A lysine stands at the edge of a hydrophobic patch on the MD-2-related lipid-recognition domain-containing protein from Sophophora, offering a binder both a positive charge and a long carbon stem to lean on. That patch, built from loops, strands and a bit of helix, was the site for an 82-residue minibinder.

The target: MKYLLWISLLFIGESHGYVRLTNLKCESYDKSFVVFPECRLKVLGRGIIGANIHVKLLKLPINRMVVRFITYRKLNGYHPFLFNVSEEHCRVLRYPNRLRVFYYFYTAFMPFSNINHTCPYNDDIYIRNCTLDDRMFAKVPLPKGSYKLTLEMDDGVVNWISIINIHFEIDVD

The starting binder: MEKKKAKVLSFELDKDGLAIIELDVEGEEEPIKAYLLIQEVDEDGLVKTAMAFPFDKDLEPFEVDAGRVRKLEDLVGKIVEV

Predicted starting complex, target first:
């Protein structure tokens, strides 16, 4: 009995990394173009939080969508950290390349969404029960801490048509 | 802005097709092994910059100036800026 207790404490004390969603906020700056009927975090199970986003597109079809991927790390406030990259979504999916940083992160969201094809888009965009997988960060490890990922979207004519802010924690030993 | 020089010692793909690079960076005691992802290409499709994600979690990710190569594997044996 005593040895089993010690073995149990040893296994409980093993903690590597985890990634957990902590907040989600969607904003439209052009409601004639896009609105967000759903933008929330949902508890999916023990310790599992999924993002649910409904992107209602009001100017279809979509043949061009520029996405800027910006990361911030929280210290005393959010400060820019590491990524500030943009790509045209249709081009990224037309010419898939796993070695491109933008596409690498896209593949993390694609299984939870209907954005698994290139343009045109003729319907709304849905992201359903999207979880952050520890395996996606195993090969692109970030320092321990709290982060914000900002996704800015525009049509190449009007900047910042909408913004999605995703907050998450990375806790690694 | 001052940058360090690094010699690219090796390149390989992992089982999922992701690039792994080994860098001998000025001032570092040991080579840095990292995943490497293309960040920026020019209009001819040549790689300008990439991001390195060290296997050592105590090291922060850093940018690599690829110097306009066609493929990441072409970096092997070159001196790059980091």
């Amino acid at each position: 009995m005593k040895y089993l207790l010690w073995i149990s404490l040893l296994f409980i004390g093993e903690s590597h990394g985890y990634v957990r969603l902590t907040n989600l906020k969607c904003e439209s700056y052009d409601k004639s173009f896009v609105v967000f009927p759903e933008c929330r975090l949902k508890v999916l199970g023990r310790g599992i939080i999924g993002a649910n986003i409904h992107v209602k597109l009001l100017k279809l079809p979509i043949n061009r969508m520029v996405v800027r991927f910006i990361t911030y790390r929280k210290l005393n406030g959010y400060h820019p950290f590491l990524f500030n990259v943009s790509e045209e979504h249709c081009r990224v999916l037309r010419y898939p390349n796993r070695l491109r940083v933008f596409y690498y992160f896209y593949t993390a969201f694609m299984p939870f969404s209907n954005i698994n094809h290139t343009c045109p888009y003729n319907d709304d965009i849905y992201i359903r029960n999207c979880t952050l997988d520890d395996r996606m960060f195993a090969k692109v490890p970030l320092p321990k801490g709290s982060y914000k990922l900002t996704l800015e979207m525009d049509d190449g004519v009007v900047n910042w048509i909408s913004i999605i802010n995703i907050h998450f924690e990375i806790d690694v030993d | 802005m001052e940058k360090k020089k690094a010699k690219v010692l090796s390149f390989e793909l992992d089982k999922d097709g992701l690039a792994i690079i080994e860098l001998d960076v000025e001032g570092e005691e040991e080579p840095i092994k990292a995943y490497l992802l293309i960040q920026e290409v020019d209009e001819d499709g040549l790689v300008k910059t990439a991001m390195a994600f060290p296997f050592d979690k105590d090291l922060e990710p850093f940018e690599v100036d690829a110097g306009r190569v066609r493929k990441l594997e072409d970096l092997v044996g070159k001196i790059v800026e980091v």

All structures and changes in binding described here were computed, and none was confirmed by measurement. Each step made one or more swaps in the parent, meaning the best binder so far.

The lysine is the target's K139, and at the start it formed salt bridges with the binder's D14 and D16. The binder's third strand ran along target residues L99 to V101, while its fourth faced the target's L82 and F83.

The first step was L37P+F53Q. L37, in the third strand, rested against the target's L99, V101 and Y104, and F53, in the fourth, against L82, F83, V140 and P141. Once the pair was introduced, the predicted interaction weakened sharply, and the binder had no reliable placement. Proline tends to disrupt strands and glutamine is a poor match for a greasy surface, so either could have been responsible.

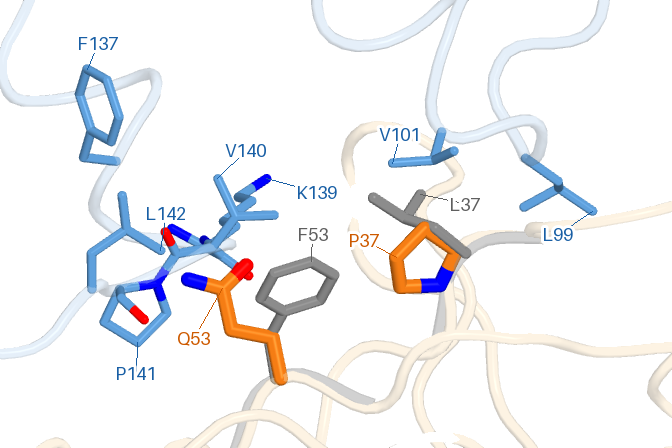
L37P+F53Q laid onto the parent's pose near target L99, V101, V140 and P141, with old side chains gray, new ones orange and target residues blue. These views use one predicted model apiece and draw its polar contacts as dashes; the description keeps to bonds found in a majority of the models.

Next, F53V alone replaced the ring spanning the target's L82, F83, V140 and P141. The variant was predicted to bind less avidly than the parent, and its position was again uncertain. Valine is hydrophobic and comfortable in strands, so it probably lacked the size or shape to cover that surface.

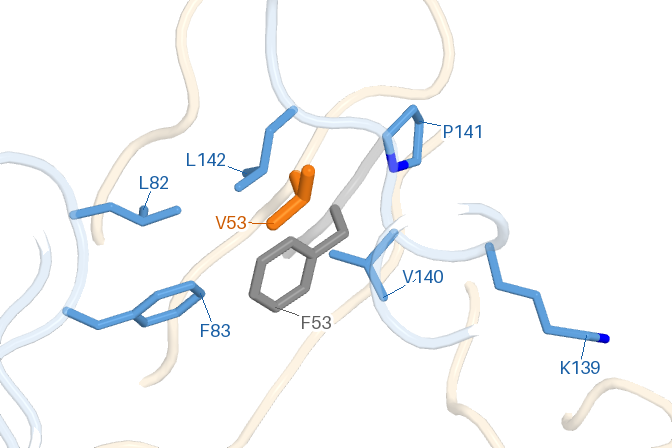
F53V beside target L82, F83, V140 and P141.

F53V returned in I38L+F53V+L72E. I38 formed backbone hydrogen bonds with the target's L99 and V101 and leaned on L99 and R100, while L72, in a loop, only grazed L99. The complex was likely far looser than the parent's, and no convincing pose emerged. The drop exceeded that of F53V alone, suggesting a further cost from losing isoleucine's strand preference, adding charge near L99, or both.

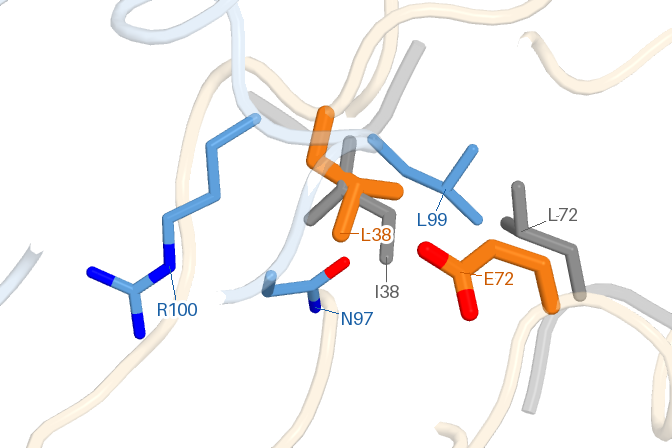
I38L and L72E near target N97, L99 and R100.

L37F put an aromatic ring in place of the leucine touching the target's L99, V101 and Y104. With this swap, predicted binding went up, and the variant became the parent. F37 gave up L99, kept V101 and Y104, and reached K139 and V140, while the binder's P61 picked up the target's P143. The broader side chain seemed to bridge the helix and the lysine's loop.

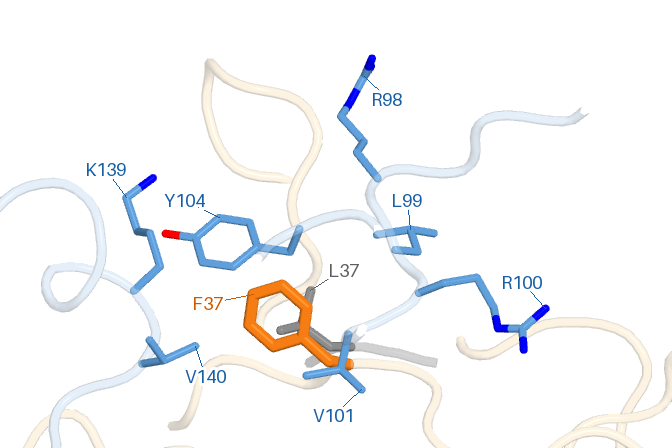
L37F among target V101, Y104, K139 and V140.

In D16Q+M51W, one swap replaced a loop aspartate that paired with the target's K139 and hydrogen-bonded through its backbone to R98. The other replaced a fourth-strand methionine lying on the target's L82 and F83. For this binder, the computed association was disfavored relative to the parent. Q16 kept the backbone bond but offered K139 only a neutral hydrogen bond. W51 kept methionine's partners and added a hydrogen bond to the L82 backbone. The lost charge pair was a plausible cause, though tryptophan's bulk could also have mattered.

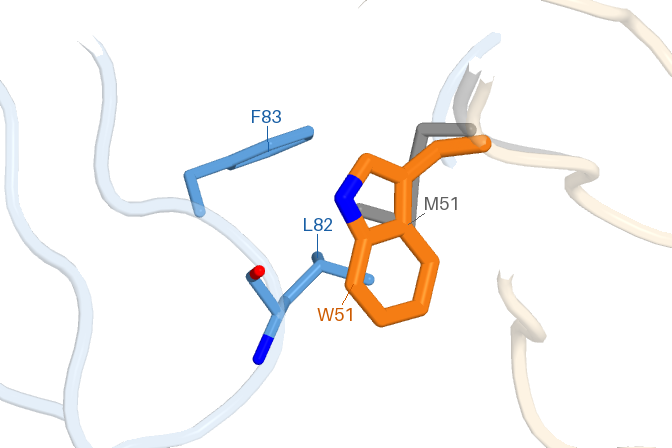
M51W against target L82 and F83.

D16W+F37W placed tryptophans at the aspartate paired with the target's K139 and at the ring between V101, Y104, K139 and V140. This binder was predicted to underperform the parent by a wide margin. W16 lay against K139 without a salt bridge. W37 added L99 and a hydrogen bond to the K139 backbone, and the binder's Y35 also bonded to that lysine, but the binder's L18 lost the target's R98 and Y104. Lost charge and crowding may both have outweighed the additions.

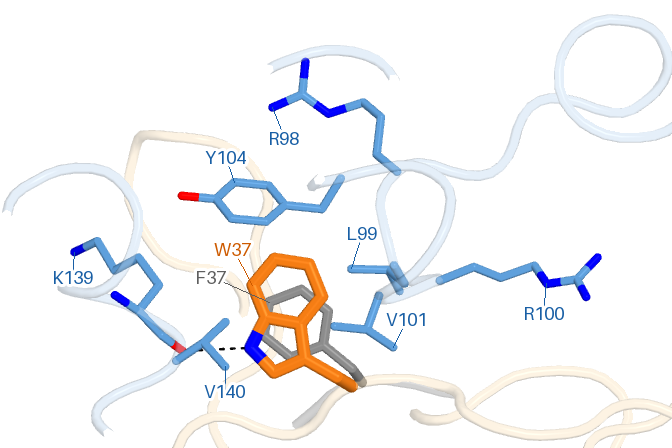
F37W among target L99, V101, Y104, K139 and V140.

Y35H+E63Q changed a third-strand tyrosine resting on the target's K139 and a fifth-strand glutamate with no lasting target contact. Once these were in, the modelled interaction strengthened, and both were carried forward. H35 still rested on K139, and Q63 found no regular partner. The binder's F37, M51 and F53 each shed some packing, so the contacts did not explain the gain.

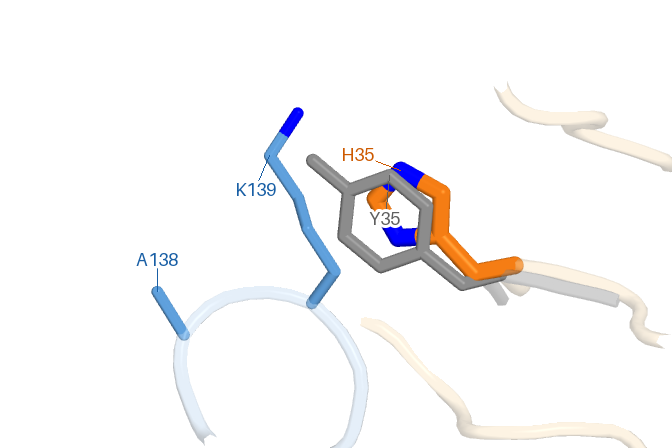
Y35H next to target A138 and K139.

D16N exchanged the aspartate paired with the target's K139 for a neutral residue of nearly the same shape. The variant was likely to bind far less avidly than the parent. N16 kept the backbone bond to the target's R98, but its salt bridge vanished, and so did that of the binder's D14. This lone swap pointed to the charge itself as important, consistent with the earlier glutamine and tryptophan variants.

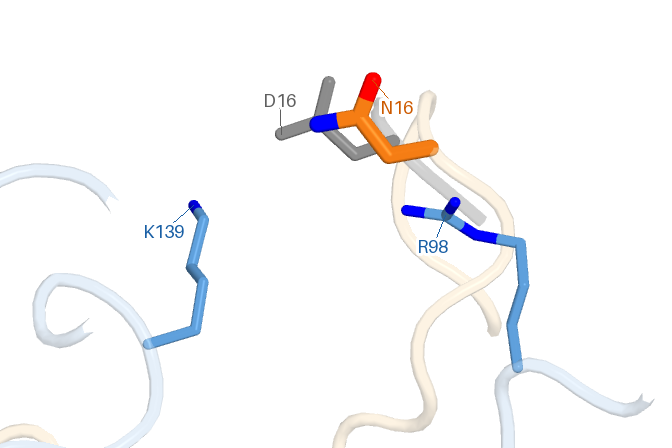
D16N near target R98 and K139.

L18I+P61A altered a second-strand leucine touching the target's R98, Y104 and K139, and a loop proline touching L82 and P143. The predicted complex was about as tight as the parent's, so the parent stayed. I18 kept the same partners, whereas A61 merely brushed L82. Elsewhere, the binder's F37 and F53 regained some packing, while its Q39 left the target's V85 and its E60 lost a salt bridge to R73. Gains and losses may have cancelled.

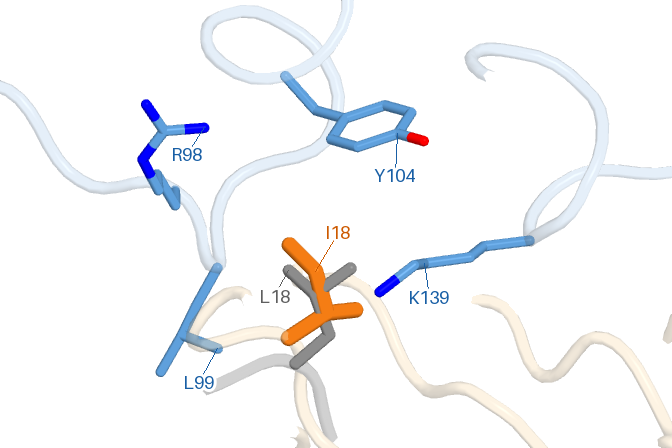
L18I beside target R98, Y104 and K139.

Then came A19S+F53Y+K57Q. A19 only just reached the target's L99, F53 covered L82, F83 and V140, and the loop residue K57 hydrogen-bonded to the backbone of the target's D173. With these swaps, predicted binding fell steeply, leaving no trustworthy pose. Tyrosine's hydroxyl may have been unwelcome on the nonpolar patch, but its effect could not be separated from the others.

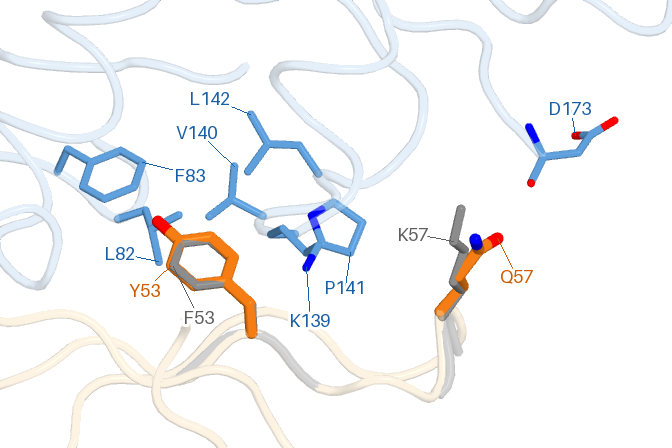
F53Y and K57Q laid onto the parent's pose near target L82, F83, V140 and D173.

H35L+L72Q replaced the histidine on the target's K139 and a loop leucine that by now had no consistent contact. The modelled association was less favorable than the parent's. L35 shifted to the target's V140 and P141, Q72 met L99, and the binder's M51 and F53 gained packing. However, its D14 lost the salt bridge to K139 and its L18 lost R98. Extra hydrophobic contact apparently failed to make up for a disturbed lysine site.

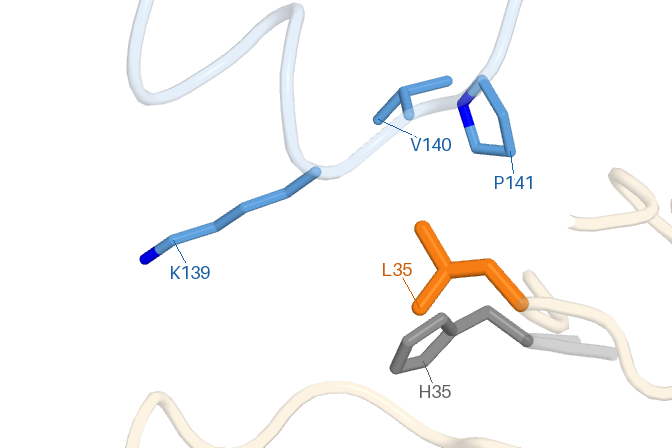
H35L near target K139, V140 and P141.

V41E+D56T changed a third-strand valine lying against the target's R100 and a loop aspartate with no stable partner. This binder was predicted to outperform the parent and took its place. E41 formed a salt bridge with R100, T56 stayed out of regular contact, and the binder's M51 recovered the target's F83. Giving the arginine an opposite charge was the likeliest benefit, although D56T might have contributed.

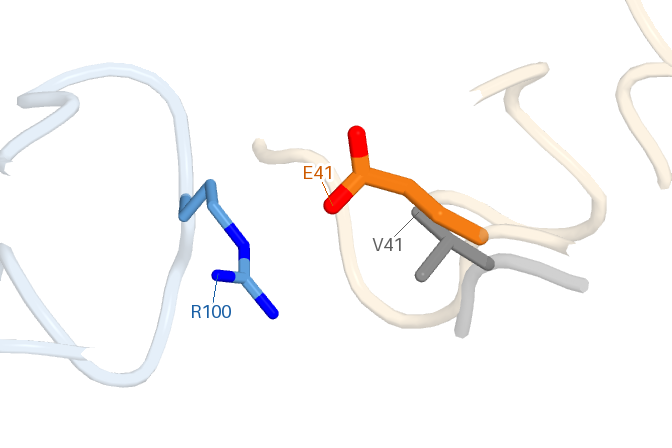
V41E beside target R100.

In Q39L+V47I+V64I, the third-strand glutamine touched the target's V85, while the valines, in the fourth and fifth strands, had no persistent target contacts. Once all were introduced, the computed interaction grew stronger, making this the new parent. L39 reached the target's F83 and F102 as well as V85, and neither isoleucine engaged. The binder's F53 traded F83 for V101, and its Q63 hydrogen-bonded to the L82 backbone. Leucine plausibly suited these nonpolar neighbors better than an amide, though it was never tested alone.

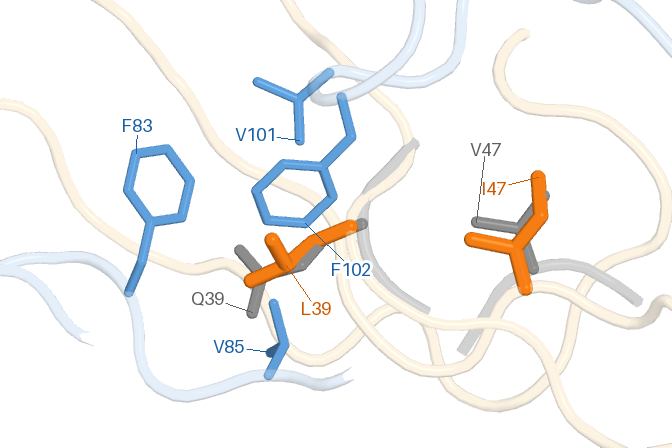
Q39L and V47I, shown with target F83, V85, V101 and F102.

The next step was H35D+K57Y. In this parent, H35 lay on the target's K139 and hydrogen-bonded to its backbone, and K57 touched the target's P141 and V172. The variant was expected to bind less avidly than the parent. D35 made a salt bridge with K139, but the binder's D16 lost its own, and Y57 kept only P141. The new acid may have competed for the lysine instead of adding to the grip.

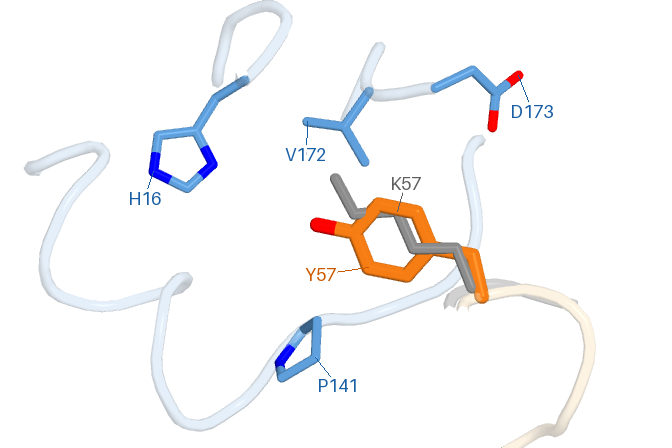
K57Y near target P141, V172 and D173.

F53Y+P61A revisited the ring, now on the target's L82, V101 and V140, and the proline on L82 and P143. The modelled complex was much looser than the parent's. Y53 held only V140, and A61 only L82. Because P61A had been tolerated alongside L18I, tyrosine was the stronger suspect, perhaps because its hydroxyl was costly to bury.

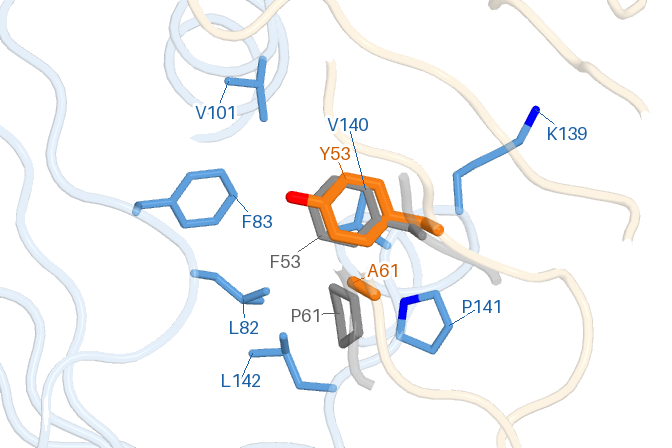
F53Y+P61A, shown with target L82, F83, V101 and V140.

E41Q+F53M replaced the glutamate paired with the target's R100 and that same ring on L82, V101 and V140. With both swaps made, predicted binding dropped a long way. Q41 kept only a hydrogen bond to R100. M53 touched V140 and P141 but let go of L82 and V101, and the binder's E60 and P61 both lost the target's P143. The missing charge and the missing ring were each plausible causes.

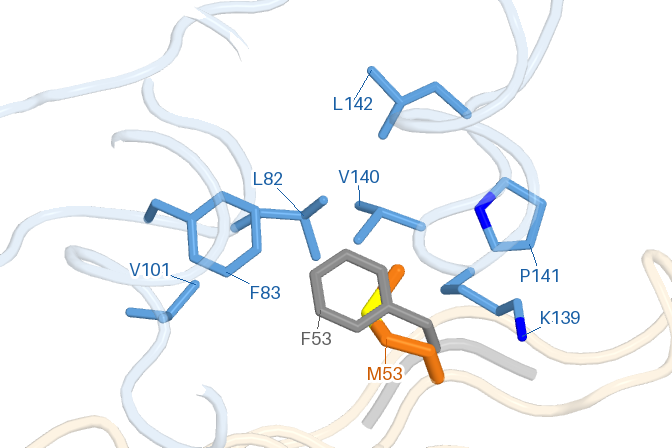
F53M among target L82, V101, V140 and P141.

M51V+A52G changed the methionine on the target's L82 and F83 and the adjacent alanine, which had no regular contact. For this binder, the predicted association was favored over the parent, and both swaps were kept. V51 held L82 and F83 and added V101, while the binder's F53 moved from V101 to P141. G52 had no steady partner. A compact, strand-friendly valine may have fitted more neatly, or glycine may have let the strand adjust.

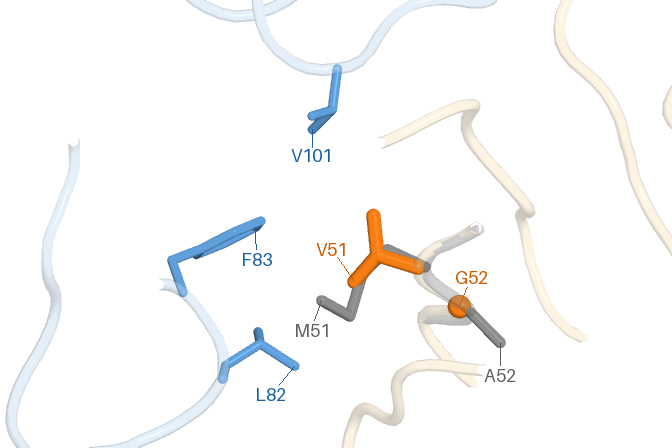
M51V+A52G near target L82, F83 and V101.

That variant was the best overall, with a confidently modelled interface and far better predicted binding than the start. It carried Y35H+L37F+Q39L+V41E+V47I+M51V+A52G+D56T+E63Q+V64I.

The final binder: MEKKKAKVLSFELDKDGLAIIELDVEGEEEPIKAHLFILEEDEDGLIKTAVGFPFTKDLEPFQIDAGRVRKLEDLVGKIVEV

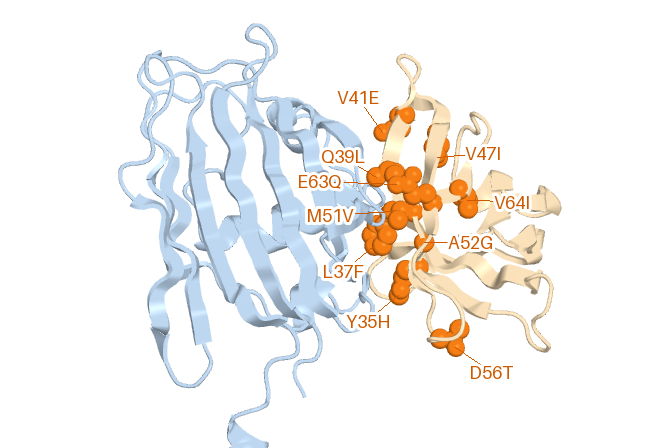
The final complex, with the target pale blue, the binder pale orange and side chains that differ from the start as orange spheres.

For this target, the predictions favor a hydrophobic center flanked by well-placed acids. The center is the binder's F37 against the target's V101, Y104 and V140, and its F53 across L82, F83, V140 and P141, with I38 pairing its backbone to L99 and V101. The clearest evidence, from single swaps, favors phenylalanine over leucine at 37, phenylalanine over valine at 53, and aspartate over asparagine at 16, where the binder joins D14 in holding the target's K139. Combined swaps more tentatively support histidine at 35, leucine at 39, valine at 51 and a glutamate at 41 for the target's R100, while position 18 appears to accept leucine or isoleucine.

The predictions argue against neutralizing the binder's D16 or replacing its F53, since every variant doing either fared worse. With less certainty, they also discourage proline at 37, tryptophan at 37 or 51, and leucine or aspartate at 35, where new contacts came with the loss of an existing salt bridge to the target's K139.